The starting design was a 63-residue minibinder that laid two helices against the Stage 0 sporulation protein A homolog from a Clostridiaceae bacterium, possibly a single domain of that protein.

Target sequence: MENATVLSVIVVEDSQYFADLTVRILKRSGLKLKSRIVSTKSALLEALKEDRYDIILSDNVMPGFSALSALEIKNDMCSDIPFIIVSEDVSQKDLEEAFRNGCDSYVPKERITDLPKVVRQVLSASDHGM

Starting binder: HETPEETFQRKLRAFYEENLAFIEGLLASGEITPAQAAKMKREMDRLMRMMTKRFYAELAAAQ

The predicted pose of the binder on its target:
């Protein structure tokens, strides 16, 4: 079993297209990953209780559930997990608040093809004493 | 050398072809219904319009 090269990823996203695209773009870039797609607060809570994850990728615009809410859940349960917002529309103020609360990066959905580079950058930084 | 516009258009076409093949593959395997495939294609089309709008806005600002 390849131990250090398979990433466990949570994708917080209510769009089947974007959830699948996110995973496919990461796999296409050469990342080996196992993914769990969640779209509700309760599903995120359940996922974090059941397993350990290397990174969370979260949309911001979901009915009744935001990236800031997902970030708060992550910080309450597993503060060391890197967190990236992947969204089409995030206000500057919300993004600043997310970074103050431990969000590691932001990728606009129209730049989704940059996501593998950002994931690698974030994971490299977290390996240095997180 | 490609111009920035030529590079963008080539990459956008490759993105479209790869995404469409993926959606059609899911449909052909029965993993999604025709209605789900249609919704995914509409979301892909919207994303590509956003990518195009951003590219040309940035291109115009650079001139």

All structures and effects on binding here are computed predictions, plausible but unmeasured.

On binder helix 1, Phe15 rested against target Leu21 and Thr113, Phe22 lay over target Asp20 and Arg24, and Glu18 paired with target Arg28. Both helices gathered around target Tyr17, which met binder Asn19, Ile23, Met40, Glu43 and Met44. Farther along helix 2, Leu47 touched target Phe18, Arg46 and Met50 met target Glu88, and Met51, Arg54 and Glu58 covered target Glu110 and Arg111.

## Mutant 1: F22Q and M51D

Together, F22Q and M51D made a far poorer predicted binder, with no reliable placement on the target. The first replacement removed the helix 1 ring covering target Asp20 and Arg24, and the second put a carboxylate beside target Glu110. Lost packing or charge repulsion could have been responsible.

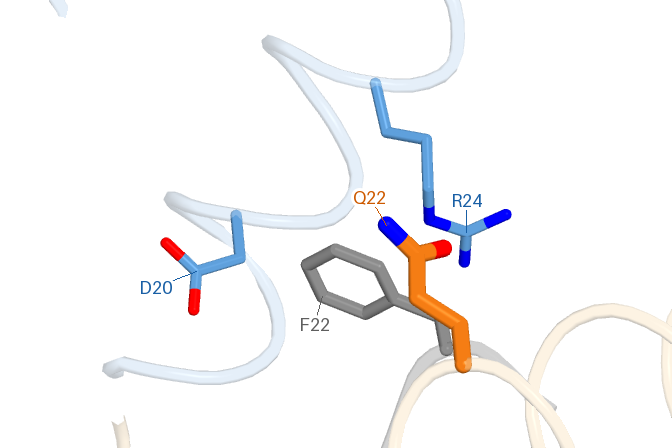
F22Q overlaid on the earlier pose by target Asp20 and Arg24, with the old side chain gray, the new one orange and target residues blue. Throughout, dashed lines are the polar contacts of just the one model drawn; the description keeps to bonds found in a majority of the models.

## Mutant 2: M51Y

M51Y alone was expected to be a much weaker binder than the starting design. Methionine had lain against target Glu110, and with tyrosine the binding mode became uncertain. A rigid, bulky ring probably could not fit where the flexible chain had.

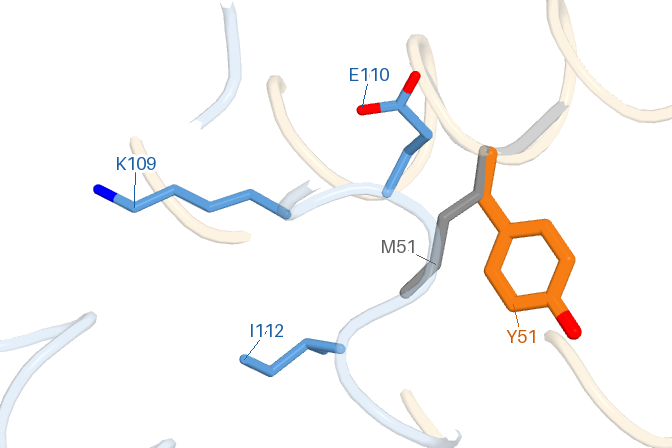
M51Y superimposed on the earlier pose, with target Lys109, Glu110 and Ile112.

## Mutant 3: I23M

I23M left predicted binding about the same and was not kept. Isoleucine had touched target Tyr17 from helix 1, whereas methionine found no lasting partner. Binder Leu47 now reached Tyr17 and binder Glu18 settled against target Arg28, which may have offset the loss.

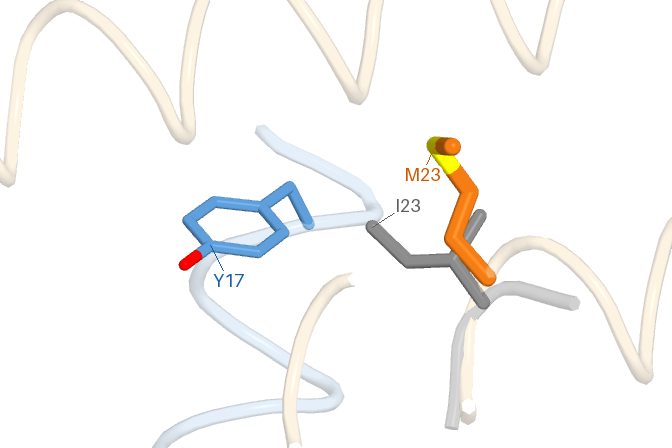
I23M beside target Tyr17.

## Mutant 4: E18Y and E43R

The pair E18Y and E43R was far inferior by the score. Binder Glu18 had formed a salt bridge with target Arg28, while binder Glu43 had hydrogen-bonded to target Ser15 and leaned on Tyr17. Tyrosine lacked the charge for that bridge, and arginine may have been too long near Ser15, but no dependable complex emerged to show either effect.

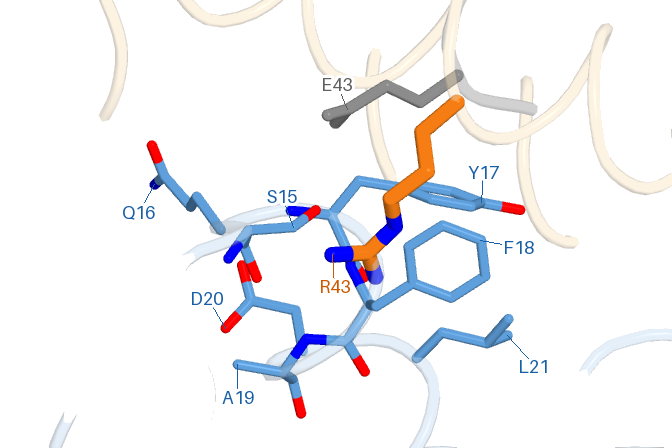
E43R laid onto the earlier pose, with target Ser15 through Leu21.

## Mutant 5: F22L and L47I

Combining F22L with L47I gave a much poorer predicted binder that could not be placed with confidence. Both replacements stayed hydrophobic, which pointed to shape. Leucine offered target Asp20 and Arg24 no flat aromatic face, and isoleucine, branching closer to the backbone, may have fitted target Phe18 less well.

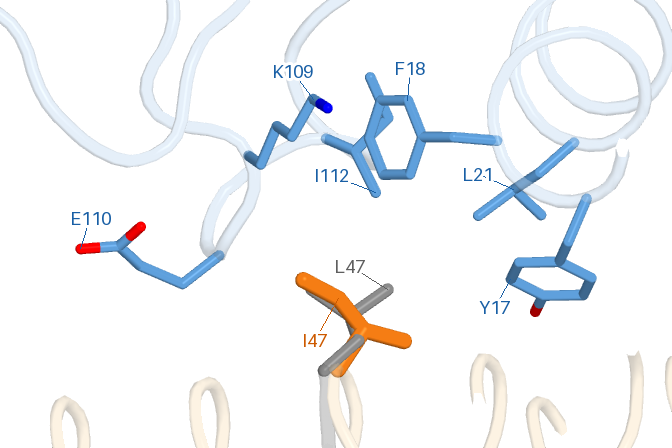
L47I among target Tyr17, Phe18, Leu21, Lys109, Glu110 and Ile112.

## Mutant 6: F22V and E43M

With F22V and E43M, the design was expected to be a far weaker binder, and its position on the target was unresolved. Valine was presumably too short to cover target Asp20 and Arg24, and methionine lacked the carboxylate that had bonded to target Ser15. Their shares of the loss could not be separated.

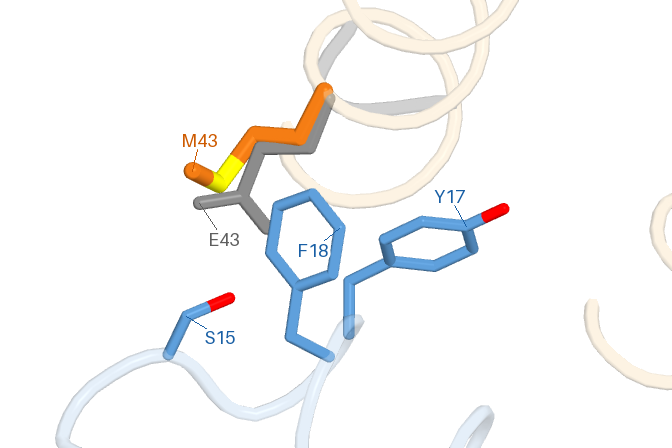
E43M overlaid on the earlier pose, near target Ser15, Tyr17 and Phe18.

## Mutant 7: E18R and L47R

Two arginines, E18R and L47R, left the design greatly inferior by the score and without a trustworthy pose. One set a like charge opposite target Arg28, and the other brought charge into the nonpolar contact with target Phe18. Either might have disrupted the interface.

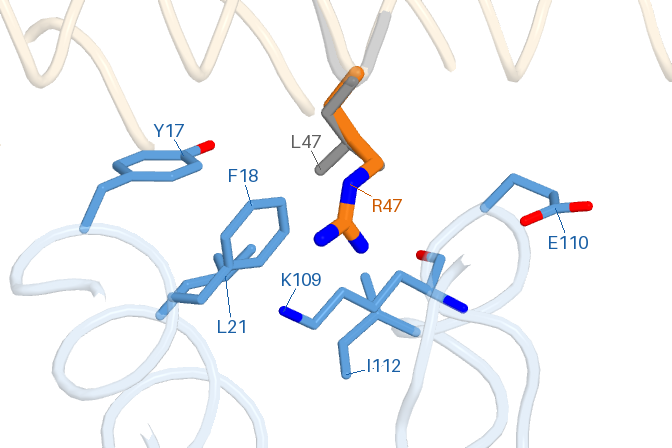
L47R superimposed on the earlier pose, with target residues including Tyr17, Phe18 and Lys109.

## Mutant 8: K11E

K11E produced a better predicted binder and displaced the starting design as the current lead. Neither lysine nor glutamate at this helix 1 position held a steady contact with the target, although binder Leu47 gained one with target Tyr17. The contacts gave no direct explanation; longer-range electrostatics or a small shift of the helices may have contributed.

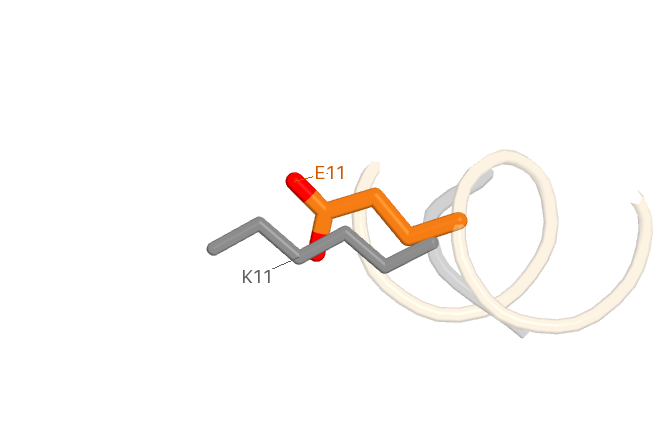
K11E, with no target residue near enough to be drawn.

## Mutant 9: N19S and L47R

Adding N19S and L47R to the current lead made a far poorer predicted binder, with no convincing bound arrangement. Binder Asn19 had hydrogen-bonded to target Tyr17 and Arg24, a span perhaps beyond serine. Binder Leu47 had nestled against target Tyr17 and Phe18. Arginine there again looked suspect, though it was never tried alone.

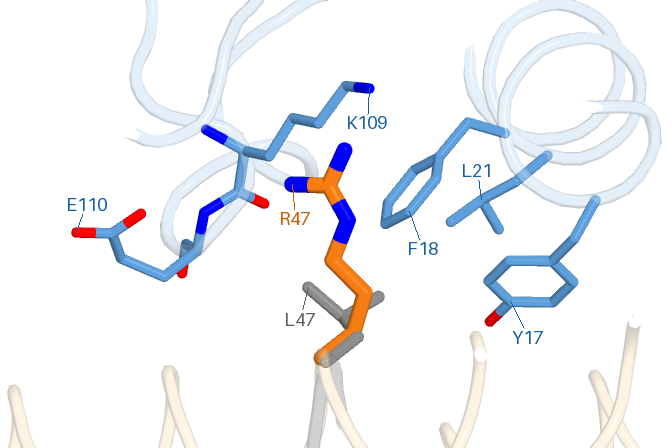
L47R laid onto the earlier pose, with target Tyr17, Phe18, Leu21, Lys109 and Glu110.

## Mutant 10: Q36E and M40Q

The mutant carrying Q36E and M40Q was expected to be a stronger binder, and both replacements joined K11E in the current lead. On helix 2, residue 36 only grazed target Gln16 before and after. Binder Met40 had contacted target Gln16 and Tyr17, whereas Gln40 kept only Tyr17, and binder Leu47 lost its contact with that ring. Added packing therefore did not explain the gain, though an amide may have suited this partly polar patch.

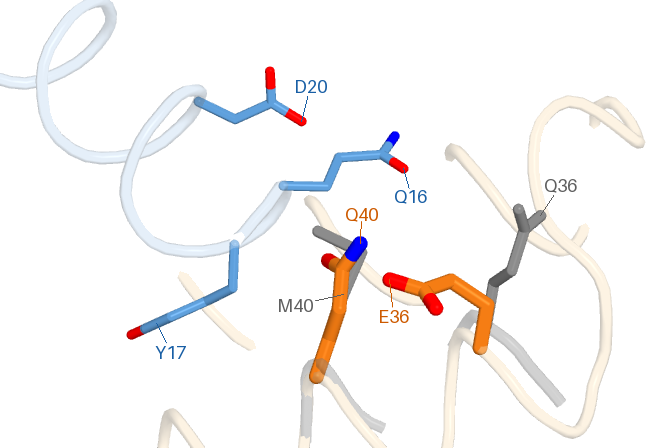
M40Q and Q36E with target Gln16, Tyr17 and Asp20.

## Mutant 11: E36N and E43L

By the score, E36N with E43L was inferior to the current lead. Binder Asn36 gained a hydrogen bond to target Gln16. Binder Leu43 stayed against target Tyr17 but could not bond to Ser15, and binder Asn19 no longer packed against Tyr17. The new bond apparently did not make up for these losses.

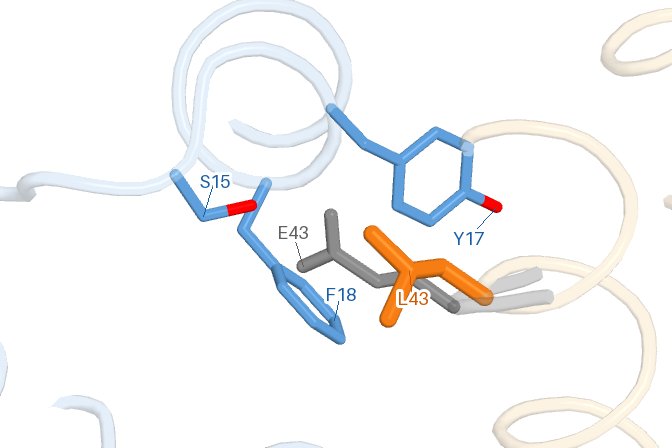
E43L next to target Ser15, Tyr17 and Phe18.

## Mutant 12: M44N

M44N was superior by the score and was carried into the current lead. Methionine had simply rested against target Tyr17; asparagine kept that contact from helix 2 and added a hydrogen bond, a likely source of the gain, since tyrosine offers a hydroxyl as well as a ring. Binder Phe15 also reached target Ile25 and binder Leu47 regained Tyr17, while binder Asn19 lost its packing there.

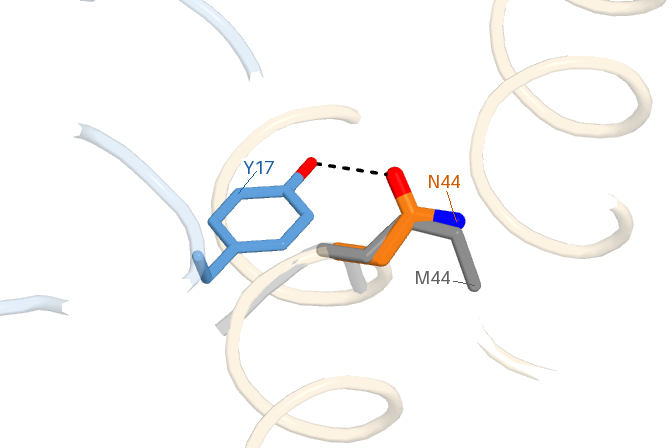
M44N beside target Tyr17.

## Mutant 13: E18Q

E18Q was a comparable predicted binder, so the current lead stayed. The salt bridge and packing against target Arg28 gave way to a hydrogen bond, suggesting that a neutral polar partner could serve this arginine about as well as a charged one.

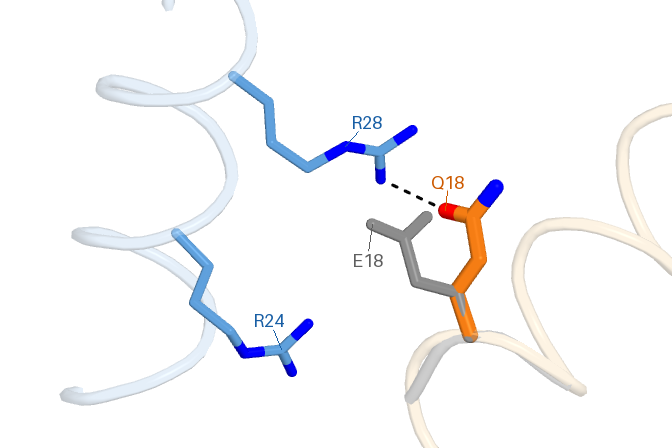
E18Q with target Arg24 and Arg28.

## Mutant 14: E36G

Expected binding hardly moved with E36G, which was not adopted. Glutamate had only brushed target Gln16, and glycine made no persistent contact, so this binder side chain seemed to contribute little.

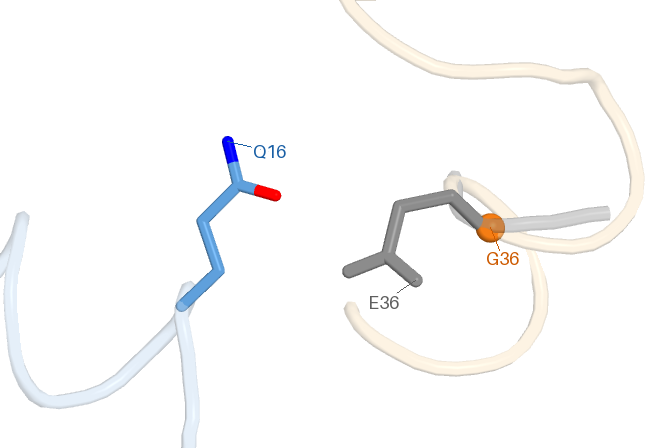
E36G near target Gln16.

## Mutant 15: E36Q

E36Q, which restored the original residue, was level with the current lead by the score and was not retained. The marginal contact with target Gln16 disappeared at no evident cost. This suggested that M40Q had supplied the gain in mutant 10, although the binder now also carried Asn44.

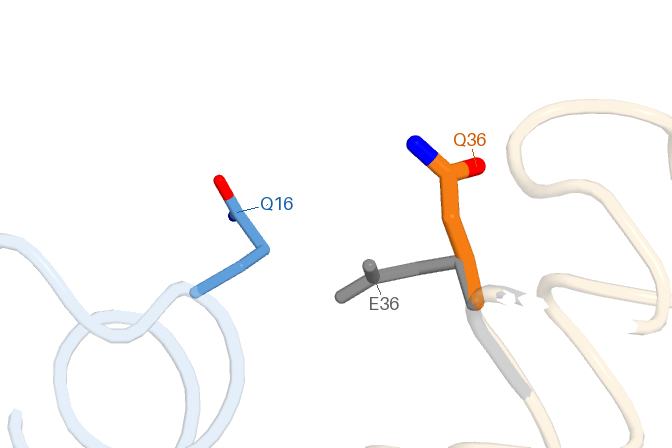
E36Q near target Gln16.

## Mutant 16: N44I and M51N

N44I together with M51N was expected to give a much weaker binder, and no well-defined complex was predicted. Isoleucine could not supply the side-chain hydrogen bond to target Tyr17, and the shorter, polar Asn51 probably lost methionine's packing against target Glu110. Either or both could have mattered.

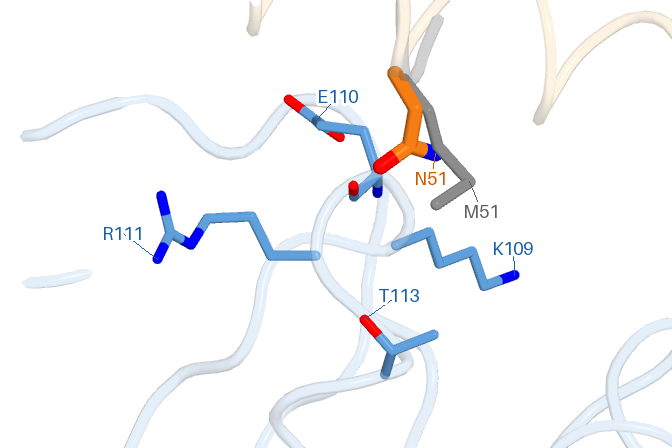
M51N overlaid on the earlier pose, with target Lys109, Glu110, Arg111 and Thr113.

## The resulting design

The best design overall was mutant 12, carrying K11E, Q36E, M40Q and M44N. It was a far better predicted binder than the start, with a confidently modelled interface.

Final binder: HETPEETFQRELRAFYEENLAFIEGLLASGEITPAEAAKQKRENDRLMRMMTKRFYAELAAAQ

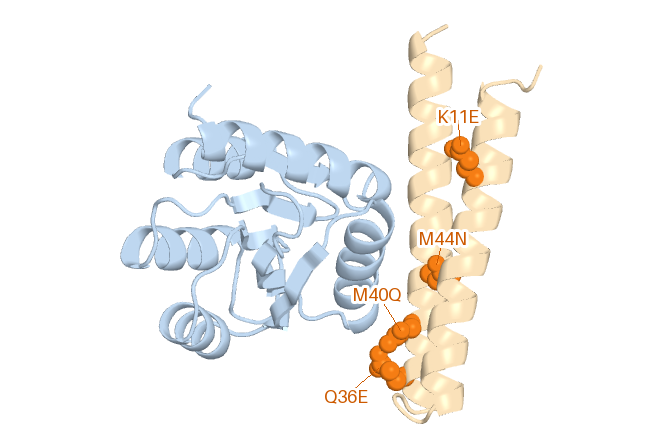
The whole final complex, with the target pale blue, the binder pale orange and side chains that differ from the start as orange spheres.

## What this target wanted

The predictions favored surrounding target Tyr17 with mixed chemistry: nonpolar binder Ile23 and Leu47, amides at 40 and 44, and Glu43 bonding to neighboring target Ser15. On helix 1, the favored designs kept aromatic Phe15 and Phe22, Asn19 bonding to target Arg24, and glutamate or glutamine at 18 facing target Arg28. On helix 2, they kept Met50 and Met51, with Arg46, Arg54 and Glu58 pairing with target Glu88, Glu110 and Arg111 respectively. Binder positions 15, 46, 50, 54 and 58 were never varied, so their value was inferred from contacts alone. Glutamate was preferred to lysine at binder position 11, while 36 was permissive.

The clearest thing to avoid was tyrosine at binder position 51. The predictions also disfavored designs that removed the ring at 22, replaced Glu43, put arginine at 47 or put a short polar residue at 51, although that evidence came only from paired replacements.